The target was a PepSY domain-containing protein from a Gammaproteobacteria bacterium.

Target sequence: MVSPTWLLLPKLALAESDHDLARELKQAGDIMSLEKILEKAQQLHPGHVLEVELERKELRYIYEIETVDTRGNVWEMQFDAKTAELLNSNQEK

Starting binder: SSEEAEERLVKDNKKYYKELIEKNKGKSEEERRRIVERAIEYAIRVLKWFNPDADKYYEEFKKYL

Predicted complex (target, then binder):
Amino acid sequence: MVSPTWLLLPKLALAESDHDLARELKQAGDIMSLEKILEKAQQLHPGHVLEVELERKELRYIYEIETVDTRGNVWEMQFDAKTAELLNSNQEK
Amino acid sequence: SSEEAEERLVKDNKKYYKELIEKNKGKSEEERRRIVERAIEYAIRVLKWFNPDADKYYEEFKKYL
């Protein structure tokens, strides 16, 4: 019997589970709304929102926001989901 | 509000698809179609953060394919 470790790991399913998890965490008061996080992201790097992910790292949740500006530069920003503190901001290639 | 954010995202995506088409006019029709198709896929994932029924937007967005 072939092992399900075939590689197409849960990463492909994470986007929908992230939505459900975020709703539960927000209802519990454990994270800020995505709307507020996107407002902060737009203030830092104005542009079109390409992707949103919610990631757990150790004991905290992180919103990862990817935007593209009018010059075609892609920015990735990481926010502490509870406090909306910017943790990291990188330009992608 | 969440509803206002959803509406802005929908409008922003339509503007974005027009820009993608224009920016990629030098590419084949097939390549432009793949680029817009991918953008629609990601847009619906983003919109689901605000509206679980966001798959409904595919009918609206597919007009740019």

All the structures and outcomes here were computed, and none was measured in an experiment.

The first step was Tyr16Leu, in the binder's first helix, where the tyrosine rested against the target's His48 and Val68. Predicted binding was far worse than that of the starting design, which remained the reference. Leucine kept His48 but lost Val68, suggesting that it lacked the ring's reach. Elsewhere, the binder's Asp12 traded its hydrogen bond to His48 for a backbone one, and its Ser1 and Ala5 let go of the target's Glu35.

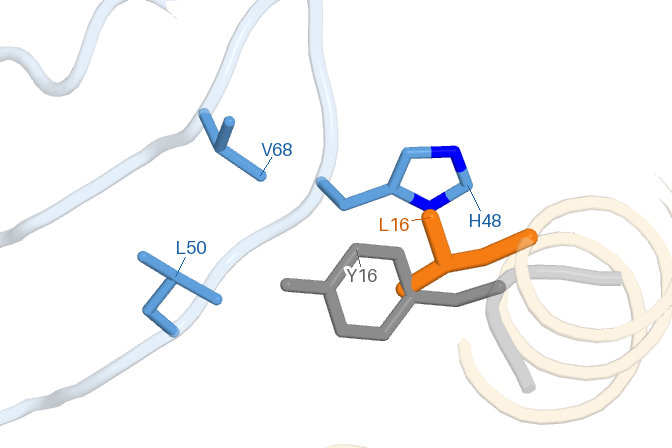
Tyr16Leu beside the target's His48, Leu50 and Val68, with the old side chain in gray, the new in orange and target residues in blue. Only one of the repeated predictions is pictured each time, with dashes for its possible hydrogen bonds; only those that persist from model to model count as bonds in the text.

Ser1Gln changed the binder's first residue, which made a backbone hydrogen bond to the target's Glu35. The predicted binding came out essentially unchanged. Glutamine only grazed Glu35, so that bond, at a loose chain end, was probably worth little.

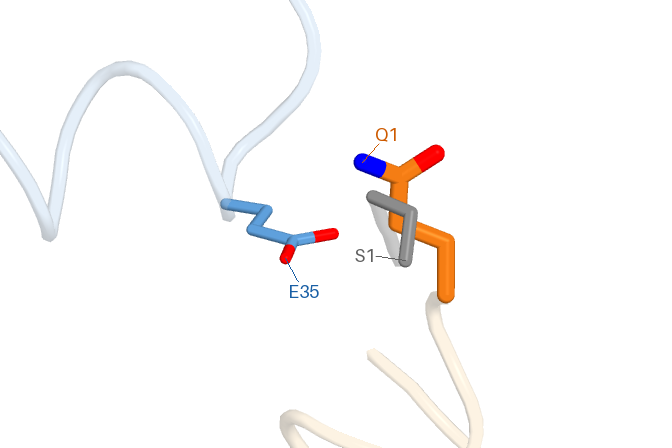
Ser1Gln near the target's Glu35.

Tyr16Glu put a negative charge in place of the ring lying on the target's His48 and Val68. The model suggested that this variant bound far less strongly. It could not be placed on the target with confidence, but a carboxylate would plausibly be a poor cover for a partly nonpolar patch.

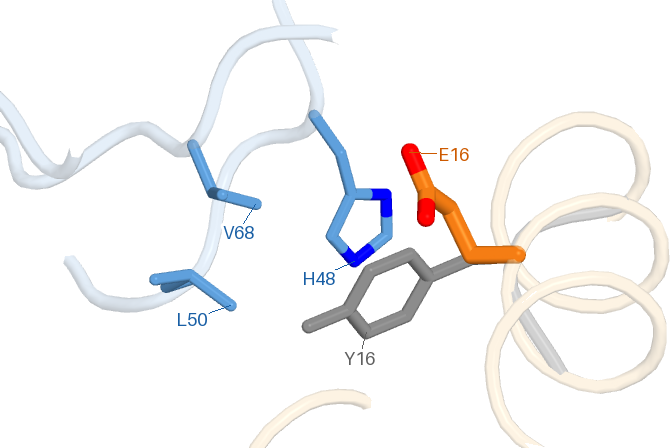
Tyr16Glu laid onto the reference pose, with the target's His48, Leu50 and Val68.

Phe50Tyr added a hydroxyl to a ring in the binder's second helix that nestled against the target's Leu34, Glu35 and Leu38. Carrying it, the binder was expected to attach less firmly. Only the Leu34 contact survived, perhaps because the polar tip could not settle beside the leucines and shifted the ring.

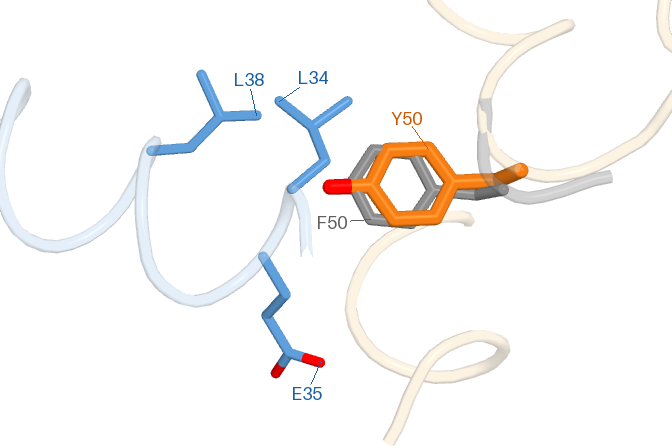
Phe50Tyr with the target's Leu34, Glu35 and Leu38.

Val46Met lengthened a second-helix side chain that sat on the target's strand residues Val49, Glu51 and Val52. In silico, it lowered affinity sharply. No reliable binding mode emerged. Compact valine may have filled the available room, leaving methionine to push the helix away.

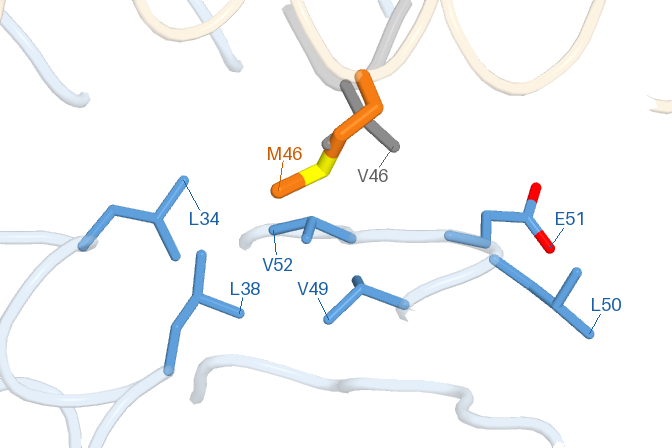
Val46Met with the target's Leu34, Leu38, Val49, Leu50, Glu51 and Val52.

Tyr16Val tried a small, branched side chain where the tyrosine spanned the target's His48 and Val68. Computed binding was much worse than that of the reference. Like leucine, valine touched only His48, and the binder's Asp12 lost its hydrogen bond to that histidine. Being nonpolar was evidently not enough, and the long, flat ring seemed to matter.

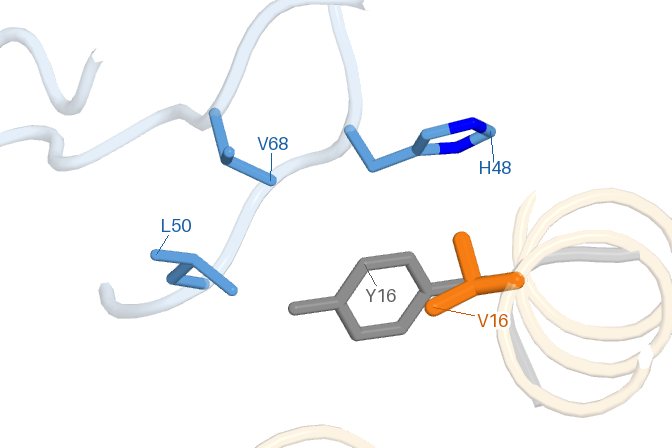
Tyr16Val with the target's His48, Leu50 and Val68.

Trp49Gln replaced a second-helix tryptophan set in a broad target pocket formed by Asp18, His19, Ala22, Leu34, Val52, Glu53, Leu54 and Tyr63, where it also hydrogen-bonded to His19. The prediction was for greatly weakened binding. The variant's position on the target was uncertain. Glutamine could still offer hydrogen bonds, but presumably too little nonpolar surface for this pocket.

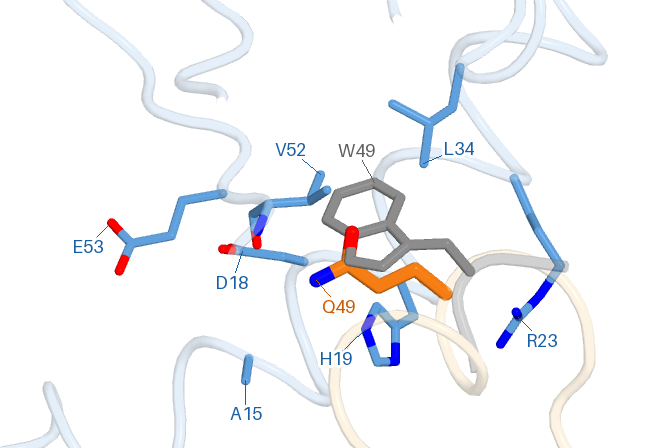
Trp49Gln laid onto the reference pose, with the target's Ala15, Asp18, His19, Arg23, Leu34, Val52 and Glu53.

Trp49Asn put a shorter amide in place of the same pocket-filling tryptophan. This variant, too, probably bound far less strongly, according to the model. Again there was no trustworthy pose, consistent with a pocket that needed a sizeable hydrophobic occupant.

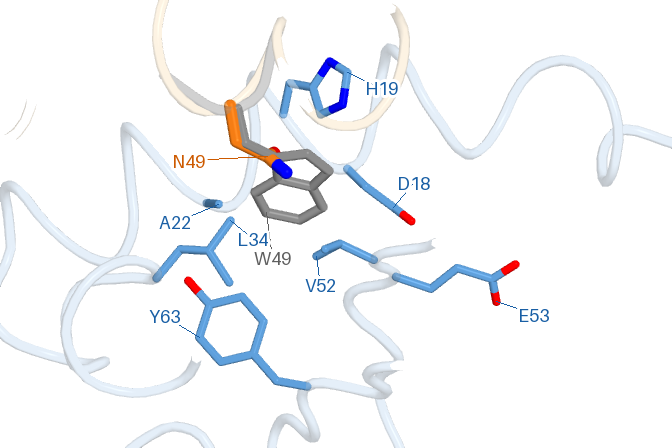
Trp49Asn laid onto the reference pose, with the target's Asp18, His19, Ala22, Leu34, Val52, Glu53 and Tyr63.

Lys48Tyr changed the neighboring binder residue, a lysine that leaned on the target's His19. With this mutation the binder was predicted to hold on more firmly, and it became the reference. Tyrosine leaned on the same histidine. A ring can make a good partner for histidine, though the contacts themselves did not explain the gain.

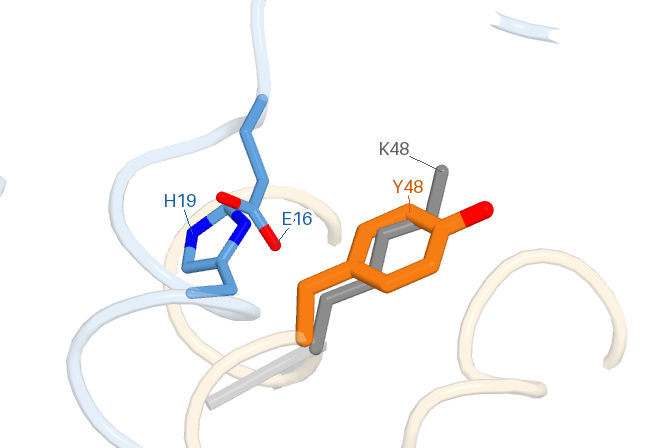
Lys48Tyr with the target's Glu16 and His19.

Ser1Asn returned to the chain end and its backbone hydrogen bond with the target's Glu35. In silico, affinity hardly moved, and the mutation was not kept. Asparagine merely brushed Glu35, while the binder's Tyr48 picked up a backbone hydrogen bond to the target's His19. The first residue again looked unimportant.

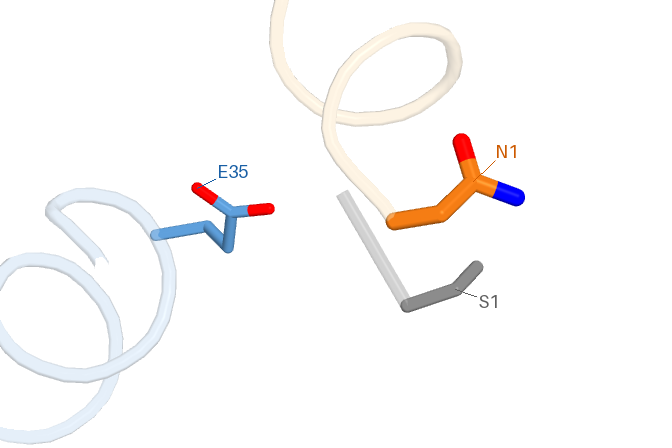
Ser1Asn near the target's Glu35.

Asn13Val swapped a polar first-helix residue that lay against the target's His48 for a nonpolar one. Predicted binding was worse than that of the reference. Valine still touched His48, so no lost contact accounted for the drop. Possibly this site preferred a side chain capable of hydrogen bonding.

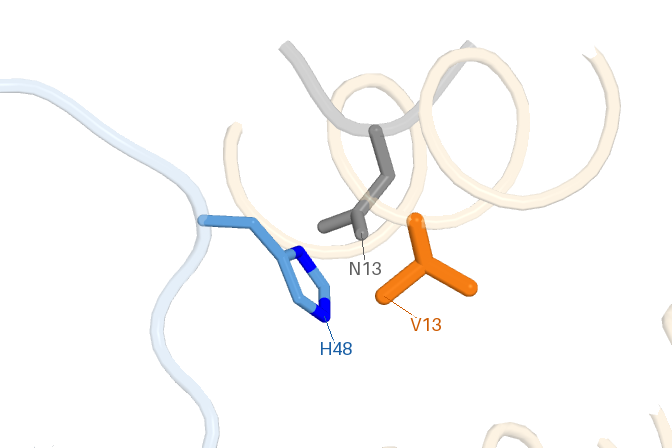
Asn13Val beside the target's His48.

Trp49Phe shrank the ring in the broad pocket, where tryptophan in the current reference hydrogen-bonded to both the target's His19 and the backbone of its Val52. Binding was predicted to improve, and the mutation was carried forward alongside Lys48Tyr. Phenylalanine kept Asp18, His19, Ala22, Leu34, Val52 and Tyr63, but gave up both hydrogen bonds and the contacts with Glu53 and Leu54. The binder's Val46 also slipped off the target's Val49. These losses did not explain a gain, though the smaller ring may have seated more comfortably. Taken with the two amides, the result suggested that aromatic bulk counted for more here than hydrogen bonding.

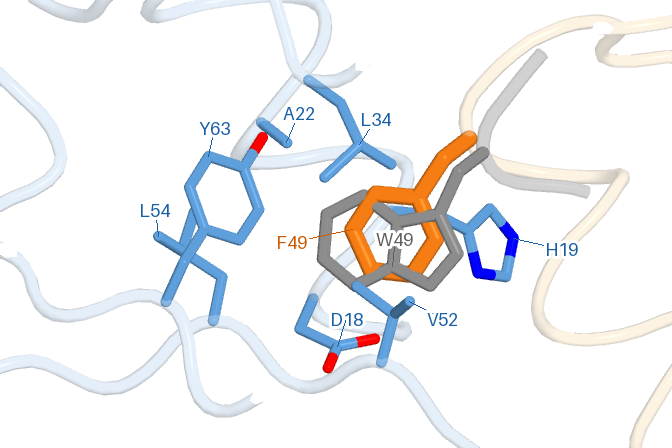
Trp49Phe with the target's Asp18, His19, Ala22, Leu34, Val52, Leu54 and Tyr63.

Tyr42Arg brought a positive charge to the second helix, where tyrosine rested on the target's Glu51. The model indicated that this variant bound more strongly, making it the new reference. Arginine formed salt bridges with both Glu51 and Glu66. Its long, charged side chain likely complemented this acidic pair in a way that a neutral ring could not.

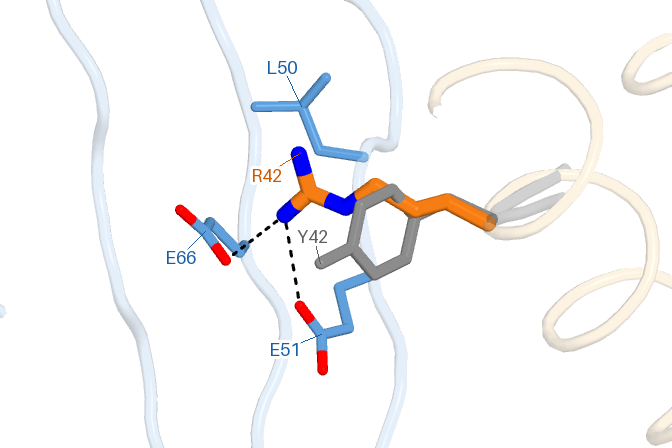
Tyr42Arg with the target's Leu50, Glu51 and Glu66.

Ser2Met altered the start of the first helix, where serine made a backbone hydrogen bond to the target's Glu35. The binder was expected to attach about as firmly as before, so serine stayed. Methionine preserved the bond, which needed no particular side chain, and added some packing against Glu35, apparently to little benefit.

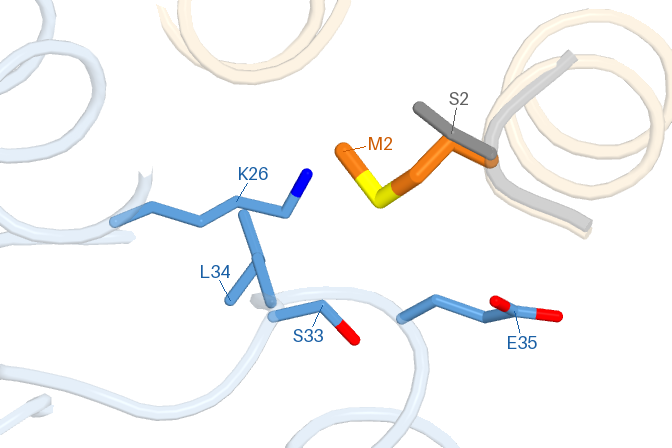
Ser2Met with the target's Lys26, Ser33, Leu34 and Glu35.

Leu9Ile moved the branch point of a first-helix side chain that touched the target's Val49. In silico, affinity was about the same, and the reference stood. Isoleucine left Val49 and only skimmed the target's Leu38, suggesting that the original contact was a minor one.

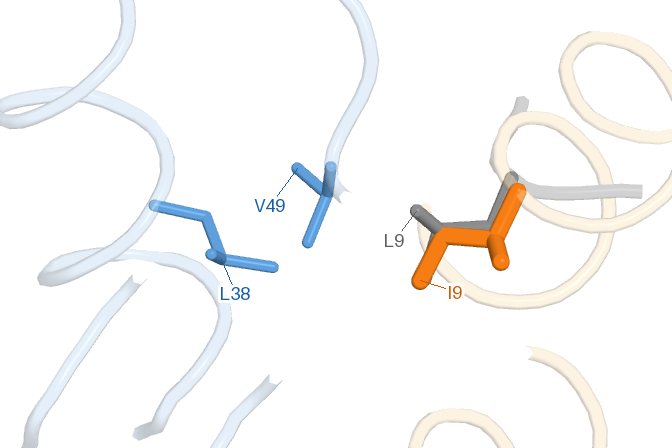
Leu9Ile with the target's Leu38 and Val49.

Tyr48Lys restored the original lysine in place of a tyrosine that now lay on the target's His19 and made a backbone hydrogen bond to its Arg23. Predicted binding was on par with the reference, and tyrosine was retained. Lysine made both of the same contacts. Tyrosine's earlier advantage may therefore have depended on the surrounding sequence, which had since gained Phe49 and Arg42.

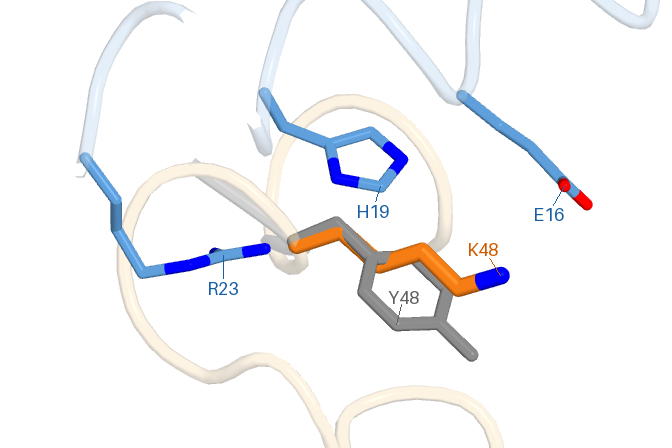
Tyr48Lys with the target's Glu16, His19 and Arg23.

Asn13Lys replaced an asparagine that, in this reference, both touched and hydrogen-bonded to the target's His48. The computed binding was roughly unchanged, and the mutation was not adopted. Lysine bonded instead to the backbone of the target's Val49, and the binder's Leu9 lost its contact with that valine. Meanwhile, the binder's Asp12 and Lys15 moved against His48, with Asp12 supplying a hydrogen bond. The exchanges seemed to balance, and lysine offered a polar group that valine at this position had lacked.

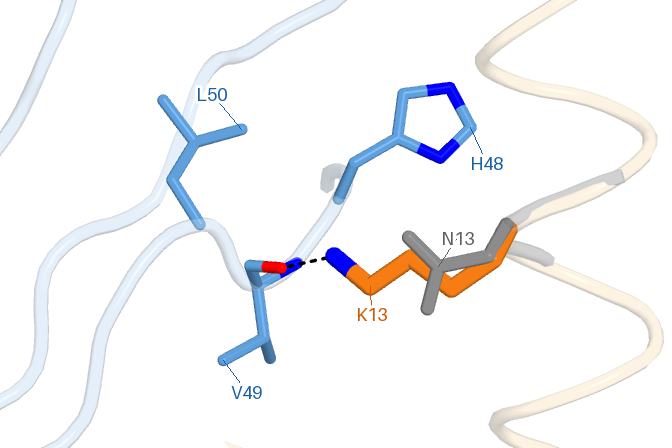
Asn13Lys with the target's His48, Val49 and Leu50.

The best design overall carried Tyr42Arg + Lys48Tyr + Trp49Phe. It had a confidently modelled interface and was predicted to bind far better than the starting design.

Final binder: SSEEAEERLVKDNKKYYKELIEKNKGKSEEERRRIVERAIERAIRVLYFFNPDADKYYEEFKKYL

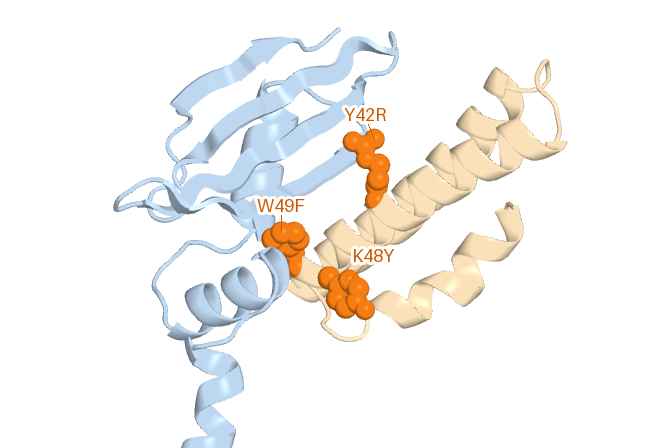
The final complex, with the target in pale blue, the binder in pale orange and the side chains that differ from the start as orange spheres.

Against this target, the predictions favored a hydrophobic core supplied by the binder's second helix. Position 49 needed an aromatic ring in the pocket around the target's His19, Leu34, Val52 and Tyr63, with phenylalanine ahead of tryptophan and small amides far behind. Position 50 preferred phenylalanine to tyrosine against the target's Leu34 and Leu38, and position 46 preferred compact valine to methionine against the strand. Beside that core, arginine at 42 suited the target's Glu51 and Glu66, while either tyrosine or lysine served at 48 once the other two mutations were present.

On the first helix, the predictions favored keeping Tyr16 across the target's His48 and Val68, along with a polar residue at 13. Positions 1, 2 and 9 tolerated the mutations tried but gained nothing clear. The changes to avoid were stripping the ring from 16 or 49, lengthening 46, adding a hydroxyl at 50 and putting valine at 13.